Stepwise mutation of a nanobody against a HicA family toxin

The target is a bacterial HicA family toxin from a type II toxin-antitoxin system, and its sequence is: MKSLSSREVIKMLEADGWVHVRTKGDHHQYKHPTKPGRVTVAHPVKDIPPKTLRSIYRQAGWNWDERK
The binder is a nanobody, and the starting design reads: QVQLVESGGGLVQAGDSLRVSCAGSGFDSVILYMGWFRQAPGKEREFVASILFTGTPDYADSVRGRFTISRDNAESMMYLQMNSLKPEDTAVYYCAALDTASRDLRRPSGWEYWGQGTQVTVSS

Predicted complex (target, then binder):
């Protein structure tokens, strides 16, 4: 299963309308104007661990089963 | 190398439906946006529809309600279902893709990768 970098995830968040709202250490937090909750991404990370990536998908409301 | 290949074009009668497809390959990163543009003879290439990796679509006003864009991320496929076709829909339809943020998805200059196009002809 192919992983993603934190740079790729951040591009996906921004394209989906998530806006960076806070950085605490290496952790970047994003909010969406119409979606609930926050997404937190550790950056930079070359290869996001699968468990972490699935959590990001859940936070962002993205379909994990359709990812490539 | 990134490749986009359209298929499904043809000759149809006004009022008919047609579905065109775009197959993508060779991408090293996530394909954020895919889209359809069209170019009629003597005219500039114009925006038809776009779709984000989430499935969120956007449509030109001239096709809204008649055309439906969709994508299958696992297969790197994009589709355009064209219903209630009119002679003014006659054009070469181009698939486009983008793996980074764009300031203006409604302009051809906002897109990086392009297919060769598929001809759609709608007779009256």

Residues are numbered sequentially along each chain as shown. All structures and outcomes here are computed by a structural model; they are plausible, but none has been measured.

The site on the target combines helical residues (E8, K11, M12, E14, A15, D16 and E66) with loop residues (L4, W62 and K68). It offers a nonpolar strip, chiefly M12, A15 and W62, bordered by acidic and basic side chains. In the starting design, CDR1 of the binder places V30 on target L4 and M12, L32 on K11, M12 and A15, and Y33 on A15, where the Y33 side chain also hydrogen-bonds to the backbone. In CDR2, binder L52 meets A15 and D16, F53 covers M12, D16 and W62, and T54 lies against D16. Framework S76 hydrogen-bonds to target K68. CDR3 contributes little: T100 only grazes K11.

Step 1 tests Y33K/L52F/F53W/T100I. Here is the call for this set: predicted binding is down, by a large margin. In the starting design, Y33, L52 and F53 cover target A15, D16, M12 and W62, while T100 touches K11 only lightly. The model finds no reliable placement for the variant, so its new contacts cannot be read. One likely factor is the charge that Y33K brings to the small, nonpolar A15. The starting design remains the best design so far.

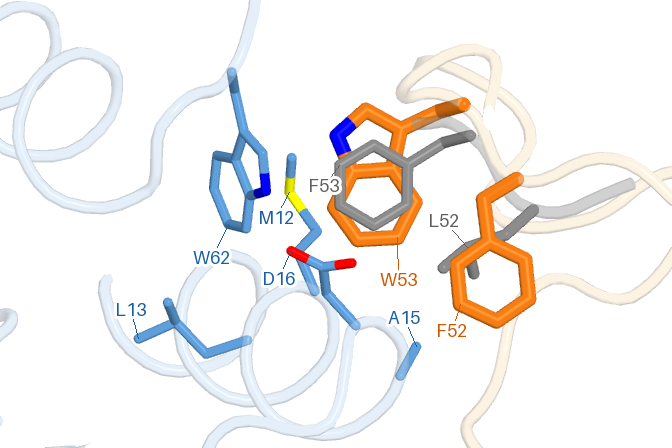
Close-up of F53W and L52F, with the old side chains in gray, the new ones in orange and target residues M12, L13, A15, D16 and W62 in blue. In every panel, a dashed line is a polar contact in that particular model; a bond that most other predictions lack is treated as absent in the text.

Step 2 tests S29F/V30F/P57T/L105Y, again on the starting design. The set is expected to weaken binding greatly. Binder S29 sits at the margin near target E8, V30 covers L4 and M12, and P57 and L105 have no steady contact with the target. The variant's pose is not resolved with confidence. Two bulky phenylalanines in place of smaller CDR1 side chains may crowd this edge, though the mutations are not separated. The starting design is kept.

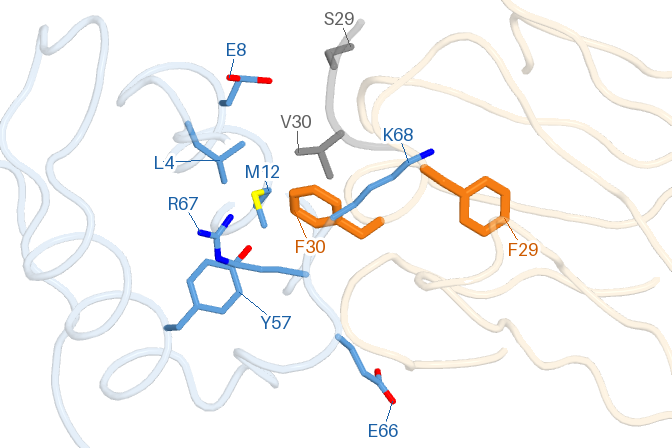
Close-up of V30F and S29F, laid onto the earlier design's pose, with target residues L4, E8, M12, Y57, E66, R67 and K68.

Step 3 tests T100A/A101P in CDR3. Relative to the best design so far, this pair is predicted to strengthen the association with the target greatly. A100 gives up the faint touch that T100 had on target K11, but P101 now rests on K11 and E14, where A101 reached nothing. Binder T54 loses its packing on D16. The larger nonpolar surface of proline plausibly helps, although the pair was not split. Both mutations are carried forward.

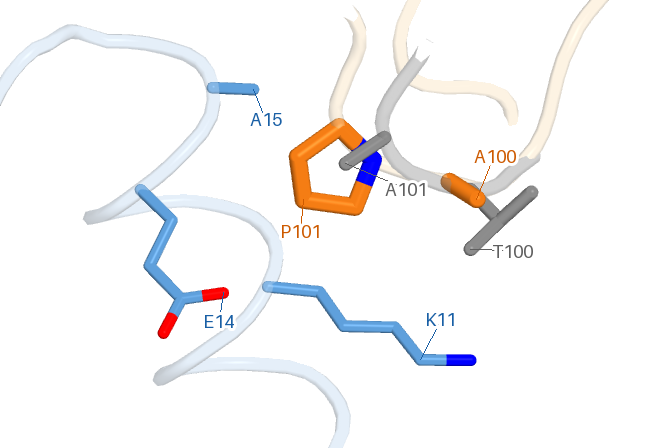
Close-up of A101P and T100A, with target residues K11, E14 and A15.

Step 4 tests Y33F/F53E. Here is the call for this pair: predicted binding is down, and the drop is large. In the best design so far, binder Y33 rests on target A15 and F53 on M12 and W62. No trustworthy pose emerges for the variant. F53E probably matters, since it puts a charged side chain where a nonpolar one faces methionine and tryptophan. Neither mutation is kept.

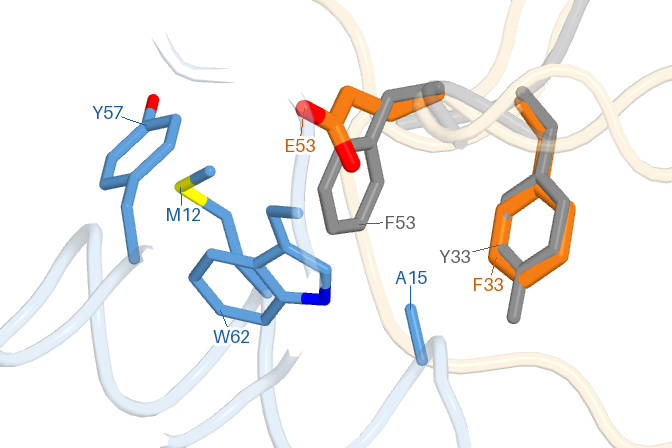
Close-up of F53E and Y33F, laid onto the earlier design's pose, with target residues M12, A15, Y57 and W62.

Step 5 tests S29R/T54K. This pair is expected to weaken binding by a large margin. Binder S29 lies at the fringe of target E8, and T54 makes only slight contact with D16 and W62. Two positive charges near acidic residues look attractive on paper, yet the model cannot settle the variant's pose, and the contacts offer no explanation for the loss. The best design so far is unchanged.

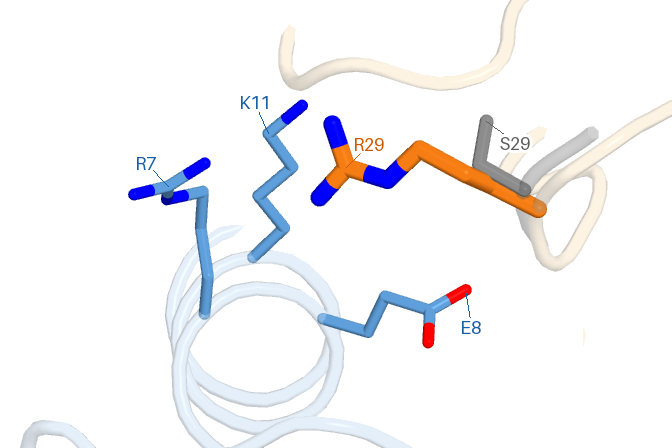
Close-up of S29R, laid onto the earlier design's pose, with target residues R7, E8 and K11.

Step 6 tests T54H/P101Y. Relative to the best design so far, the pair is predicted to weaken the association with the target greatly. Before the change, binder T54 brushes target D16 and W62, and P101 sits on K11 and E14. The variant's arrangement is too uncertain to interpret. Tyrosine is much larger than proline and may not fit the same space, but T54H could share the blame. P101 and T54 both stay.

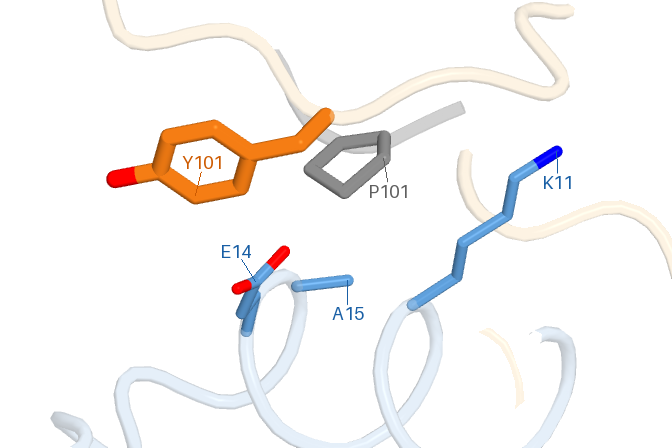
Close-up of P101Y, with target residues K11, E14 and A15.

Step 7 tests D28V/S29T/Y33R/P101K. Here is the call for this set: predicted binding is down, clearly though not drastically. K101 forms a salt bridge with target E14 but no longer packs on K11. T29 gains packing on L4 and T54 on D16, while R33 keeps only a marginal touch on A15, and V28 keeps a faint one on K2 but not on E8. Elsewhere, V30 loses its backbone hydrogen bond to E8 and L32 its packing on A15. The new salt bridge apparently does not repay the lost nonpolar contact. The best design so far stands.

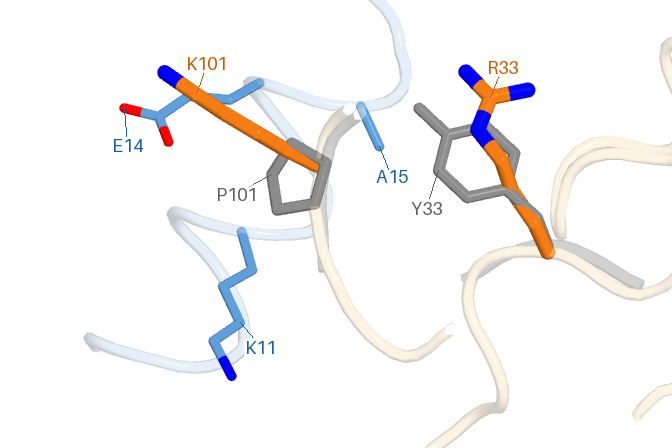
Close-up of P101K and Y33R, with target residues K11, E14 and A15.

Step 8 tests R103K/D104L/G110E/E112A, all in CDR3. The set is expected to improve binding, by a clear margin. None of the four positions has a steady contact with the target before or after the change, so the interface does not explain the gain. An effect on the loop itself is possible but not shown. All four mutations join T100A/A101P in the best design so far.

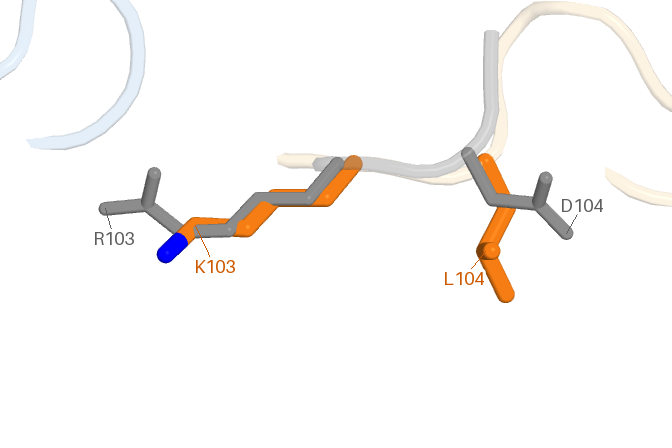
Close-up of R103K and D104L, with no target residue close enough to be drawn.

Step 9 tests L32Y/Y33I/F53Y/D99F. Relative to the best design so far, the set is predicted to weaken the association with the target greatly. Binder L32 covers target K11, M12 and A15, Y33 rests on A15, F53 spans M12 and W62, and D99 skims K11. The variant yields no dependable pose. L32Y and F53Y both add a polar hydroxyl to side chains facing nonpolar surface, which may contribute. None of the mutations is kept.

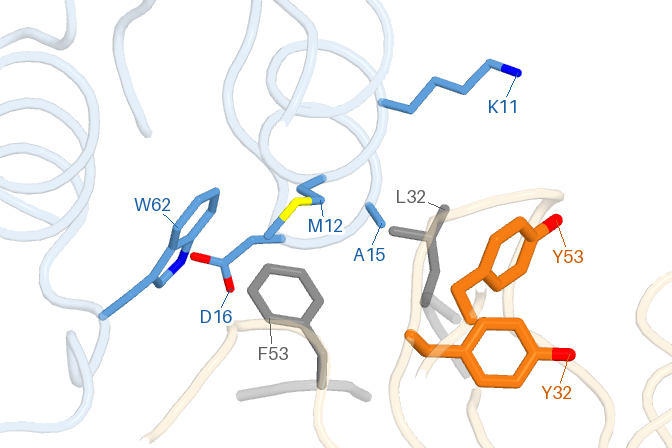
Close-up of L32Y and F53Y, with target residues K11, M12, A15, D16 and W62.

Step 10 tests V30H/T54H. Here is the call for this pair: predicted binding is down, again by a large margin. On contacts alone this is surprising. H30 still packs on target E8 and M12 as V30 did, H54 gains a hydrogen bond to D16 and firmer packing on D16 and W62, and P101 adds A15. The listed contacts therefore do not account for the loss. V30 and T54 are retained.

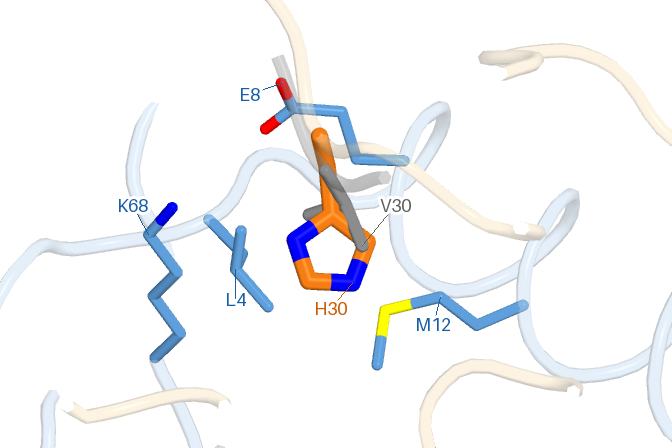
Close-up of V30H, with target residues L4, E8, M12 and K68.

Step 11 tests D28G/L32I. This pair is expected to leave binding about as it is. G28 drops the weak touch that D28 had on target E8. I32 still packs on K11 and M12 but not on A15, which P101 now reaches instead. Isoleucine is close to leucine in size and equally nonpolar, which fits the small effect. With no gain, the pair is not carried forward.

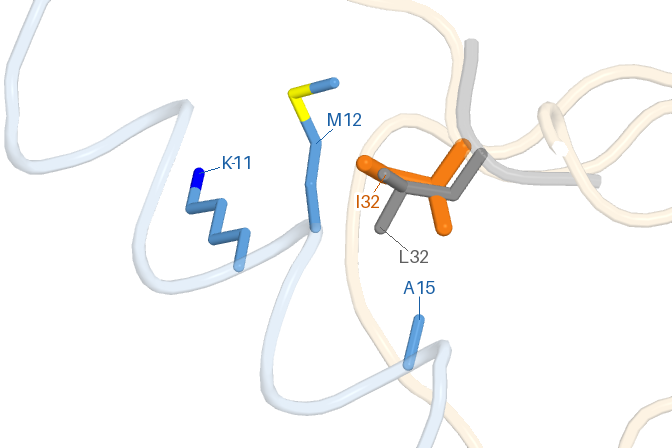
Close-up of L32I, with target residues K11, M12 and A15.

Step 12 tests L32F/Y33F. Relative to the best design so far, the pair is predicted to weaken the association with the target greatly. L32 is the binder residue that packs on target K11, M12 and A15, and Y33 adds to the cover over A15. The model commits to no pose for the variant. Phenylalanine is bulkier than leucine, so L32F may strain a close fit, but this pair alone cannot assign the loss. Both original residues stay.

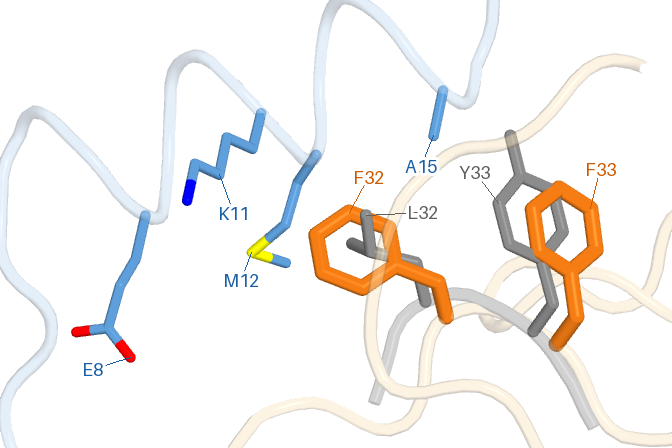
Close-up of L32F and Y33F, with target residues E8, K11, M12 and A15.

Step 13 tests D28T/P57A/E110A/A112Q. Here is the call for this set: predicted binding is flat. T28 keeps the same light touch on target E8 that D28 had, and the other three positions have no steady contact before or after. A small effect is consistent with changes this far from the core of the interface. The best design so far is unchanged.

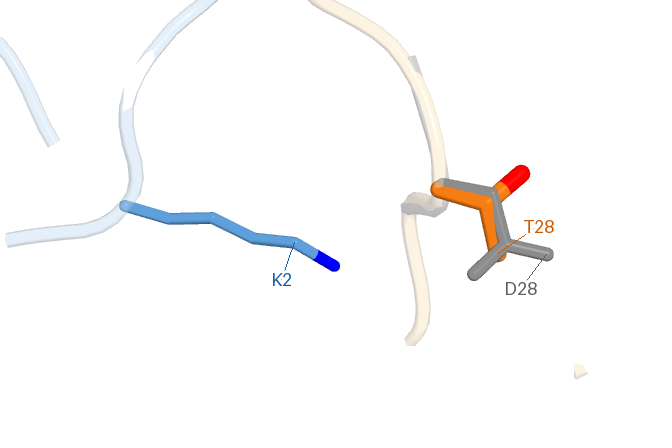
Close-up of D28T, with target residue K2.

Step 14 tests D28Q/V30R/F53V/P101V. The set is expected to weaken binding greatly. R30 keeps target M12 but loses E8 and lies near R67, a like charge. V53 holds M12 but no longer covers W62, and V101 trades K11 for A15 while keeping E14. Q28 loses its faint contact with E8, L32 leaves A15, and T54 gains W62. The repulsion between R30 and R67 is a likely contributor among several. None of the mutations is kept.

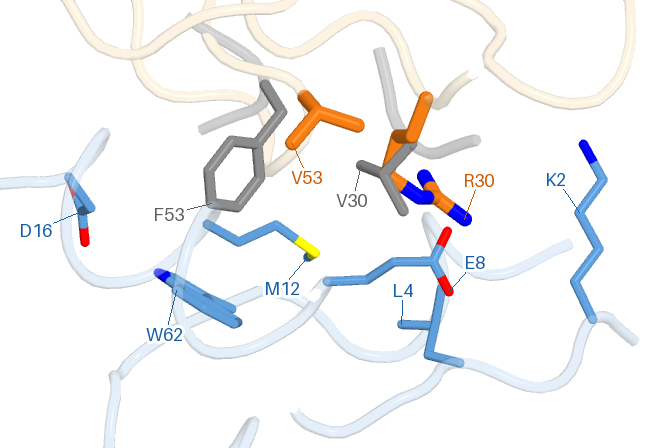
Close-up of V30R and F53V, with target residues K2, L4, E8, M12, D16 and W62.

Step 15 tests D28G/L32F. Relative to the best design so far, the pair is predicted to weaken the association with the target greatly. F32 still packs on target K11, M12 and A15, G28 gains a backbone hydrogen bond to K2, and T54 gains D16. The neighbors suffer: V30 loses E8, Y33 loses A15 and P101 loses E14. Because D28G with L32I was nearly neutral in step 11, the comparison points to L32F, perhaps through its bulk. L32 stays.

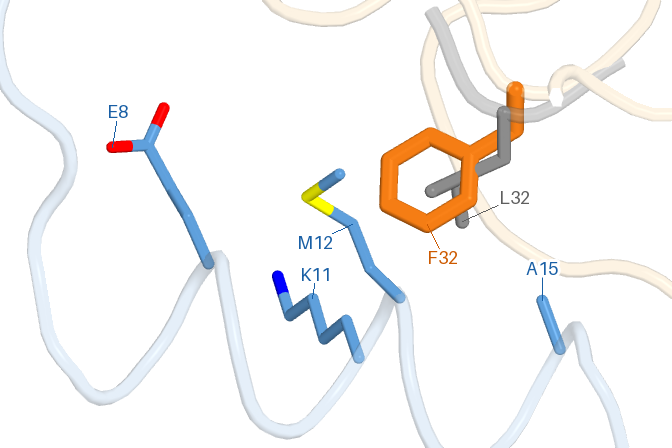
Close-up of L32F, with target residues E8, K11, M12 and A15.

Step 16 tests V30W/L52V/D99R/P101G. Here is the call for this set: predicted binding is down, by a large margin. The original residues cover much of the site: V30 on target E8 and M12, L52 on A15 and D16, and P101 on K11 and E14, with D99 just touching K11. The variant has no well-defined pose. P101G removes a nonpolar side chain from a contact position, a plausible part of the loss. The best design so far is kept.

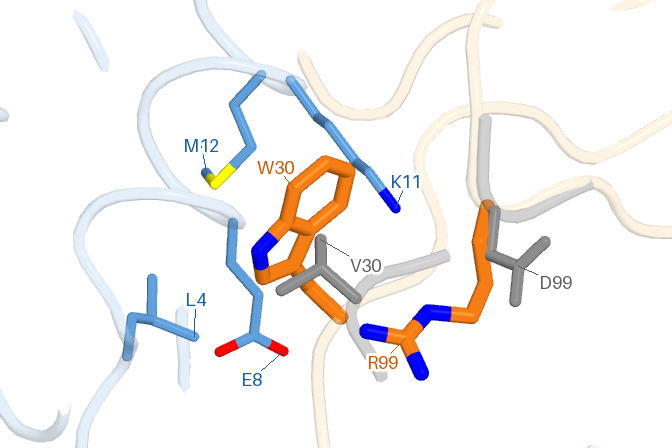
Close-up of V30W and D99R, laid onto the earlier design's pose, with target residues L4, E8, K11 and M12.

Step 17 tests S29N/Y33F. This pair is expected to leave binding about as it is. N29 keeps the slight contact with target E8, F33 still packs on A15, and P101 gains A15. Phenylalanine preserves the aromatic ring of tyrosine, so the hydroxyl seems dispensable here. The pair brings no gain and is not carried forward.

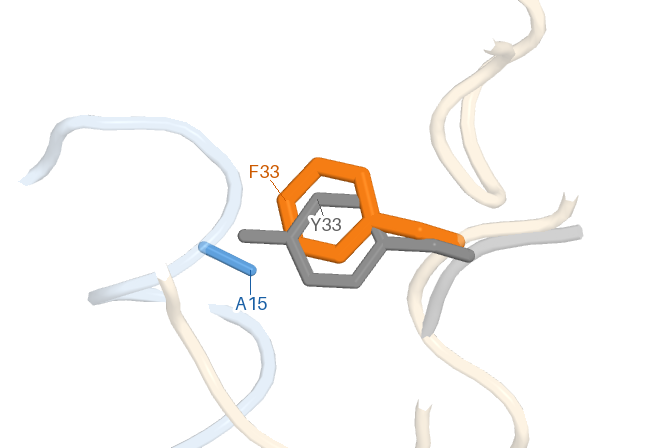
Close-up of Y33F, with target residue A15.

The overall best is the design reached at step 8, which carries T100A/A101P/R103K/D104L/G110E/E112A and is predicted to bind far better than the start. Its sequence is: QVQLVESGGGLVQAGDSLRVSCAGSGFDSVILYMGWFRQAPGKEREFVASILFTGTPDYADSVRGRFTISRDNAESMMYLQMNSLKPEDTAVYYCAALDAPSKLLRRPSEWAYWGQGTQVTVSS

In its modelled interface, binder V30 packs on target E8 and M12, L32 on K11, M12 and A15, Y33 on A15, L52 on A15 and D16, F53 on M12 and W62, and P101 on K11 and E14.

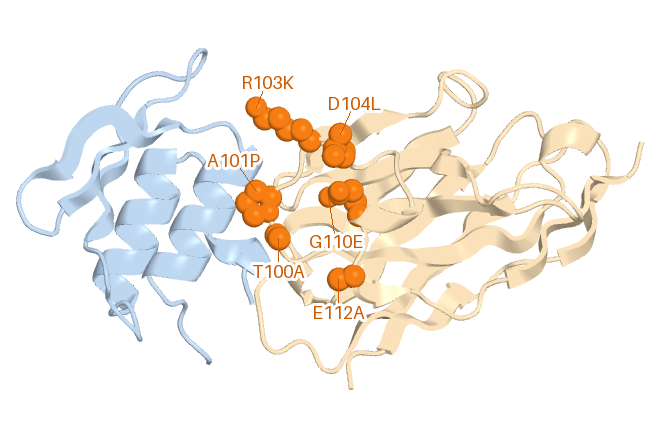
The whole final complex, with the target in pale blue, the binder in pale orange and the side chains that differ from the start as orange spheres.

Taken together, the predictions favor a compact, mostly nonpolar binder surface over target M12, A15 and W62. Position 32 wants a branched aliphatic side chain: leucine serves best, isoleucine is tolerated, and phenylalanine appears harmful. Position 33 accepts tyrosine or phenylalanine over A15, whereas lysine, arginine and isoleucine appear only in losing sets. At position 53, phenylalanine is the safe choice, since tryptophan, tyrosine, valine and glutamate all sit in losing combinations. Valine at 30 and leucine at 52 are likewise best left alone, though their replacements were never tested singly. At position 101, proline over K11 and E14 is favored; tyrosine, lysine, valine and glycine all accompany losses, and even a salt bridge to E14 does not rescue lysine. T54 is also best kept, as both histidine and lysine occur only in losing sets. The rim at positions 28 and 29 is more forgiving, with D28G, D28T and S29N each found in a nearly neutral pair or set. Finally, CDR3 residues that do not touch the target can still matter, for reasons the contacts do not reveal. What to avoid, then, is added bulk at position 32, charge set against the nonpolar strip, and trust in a new polar contact as proof of a better binder.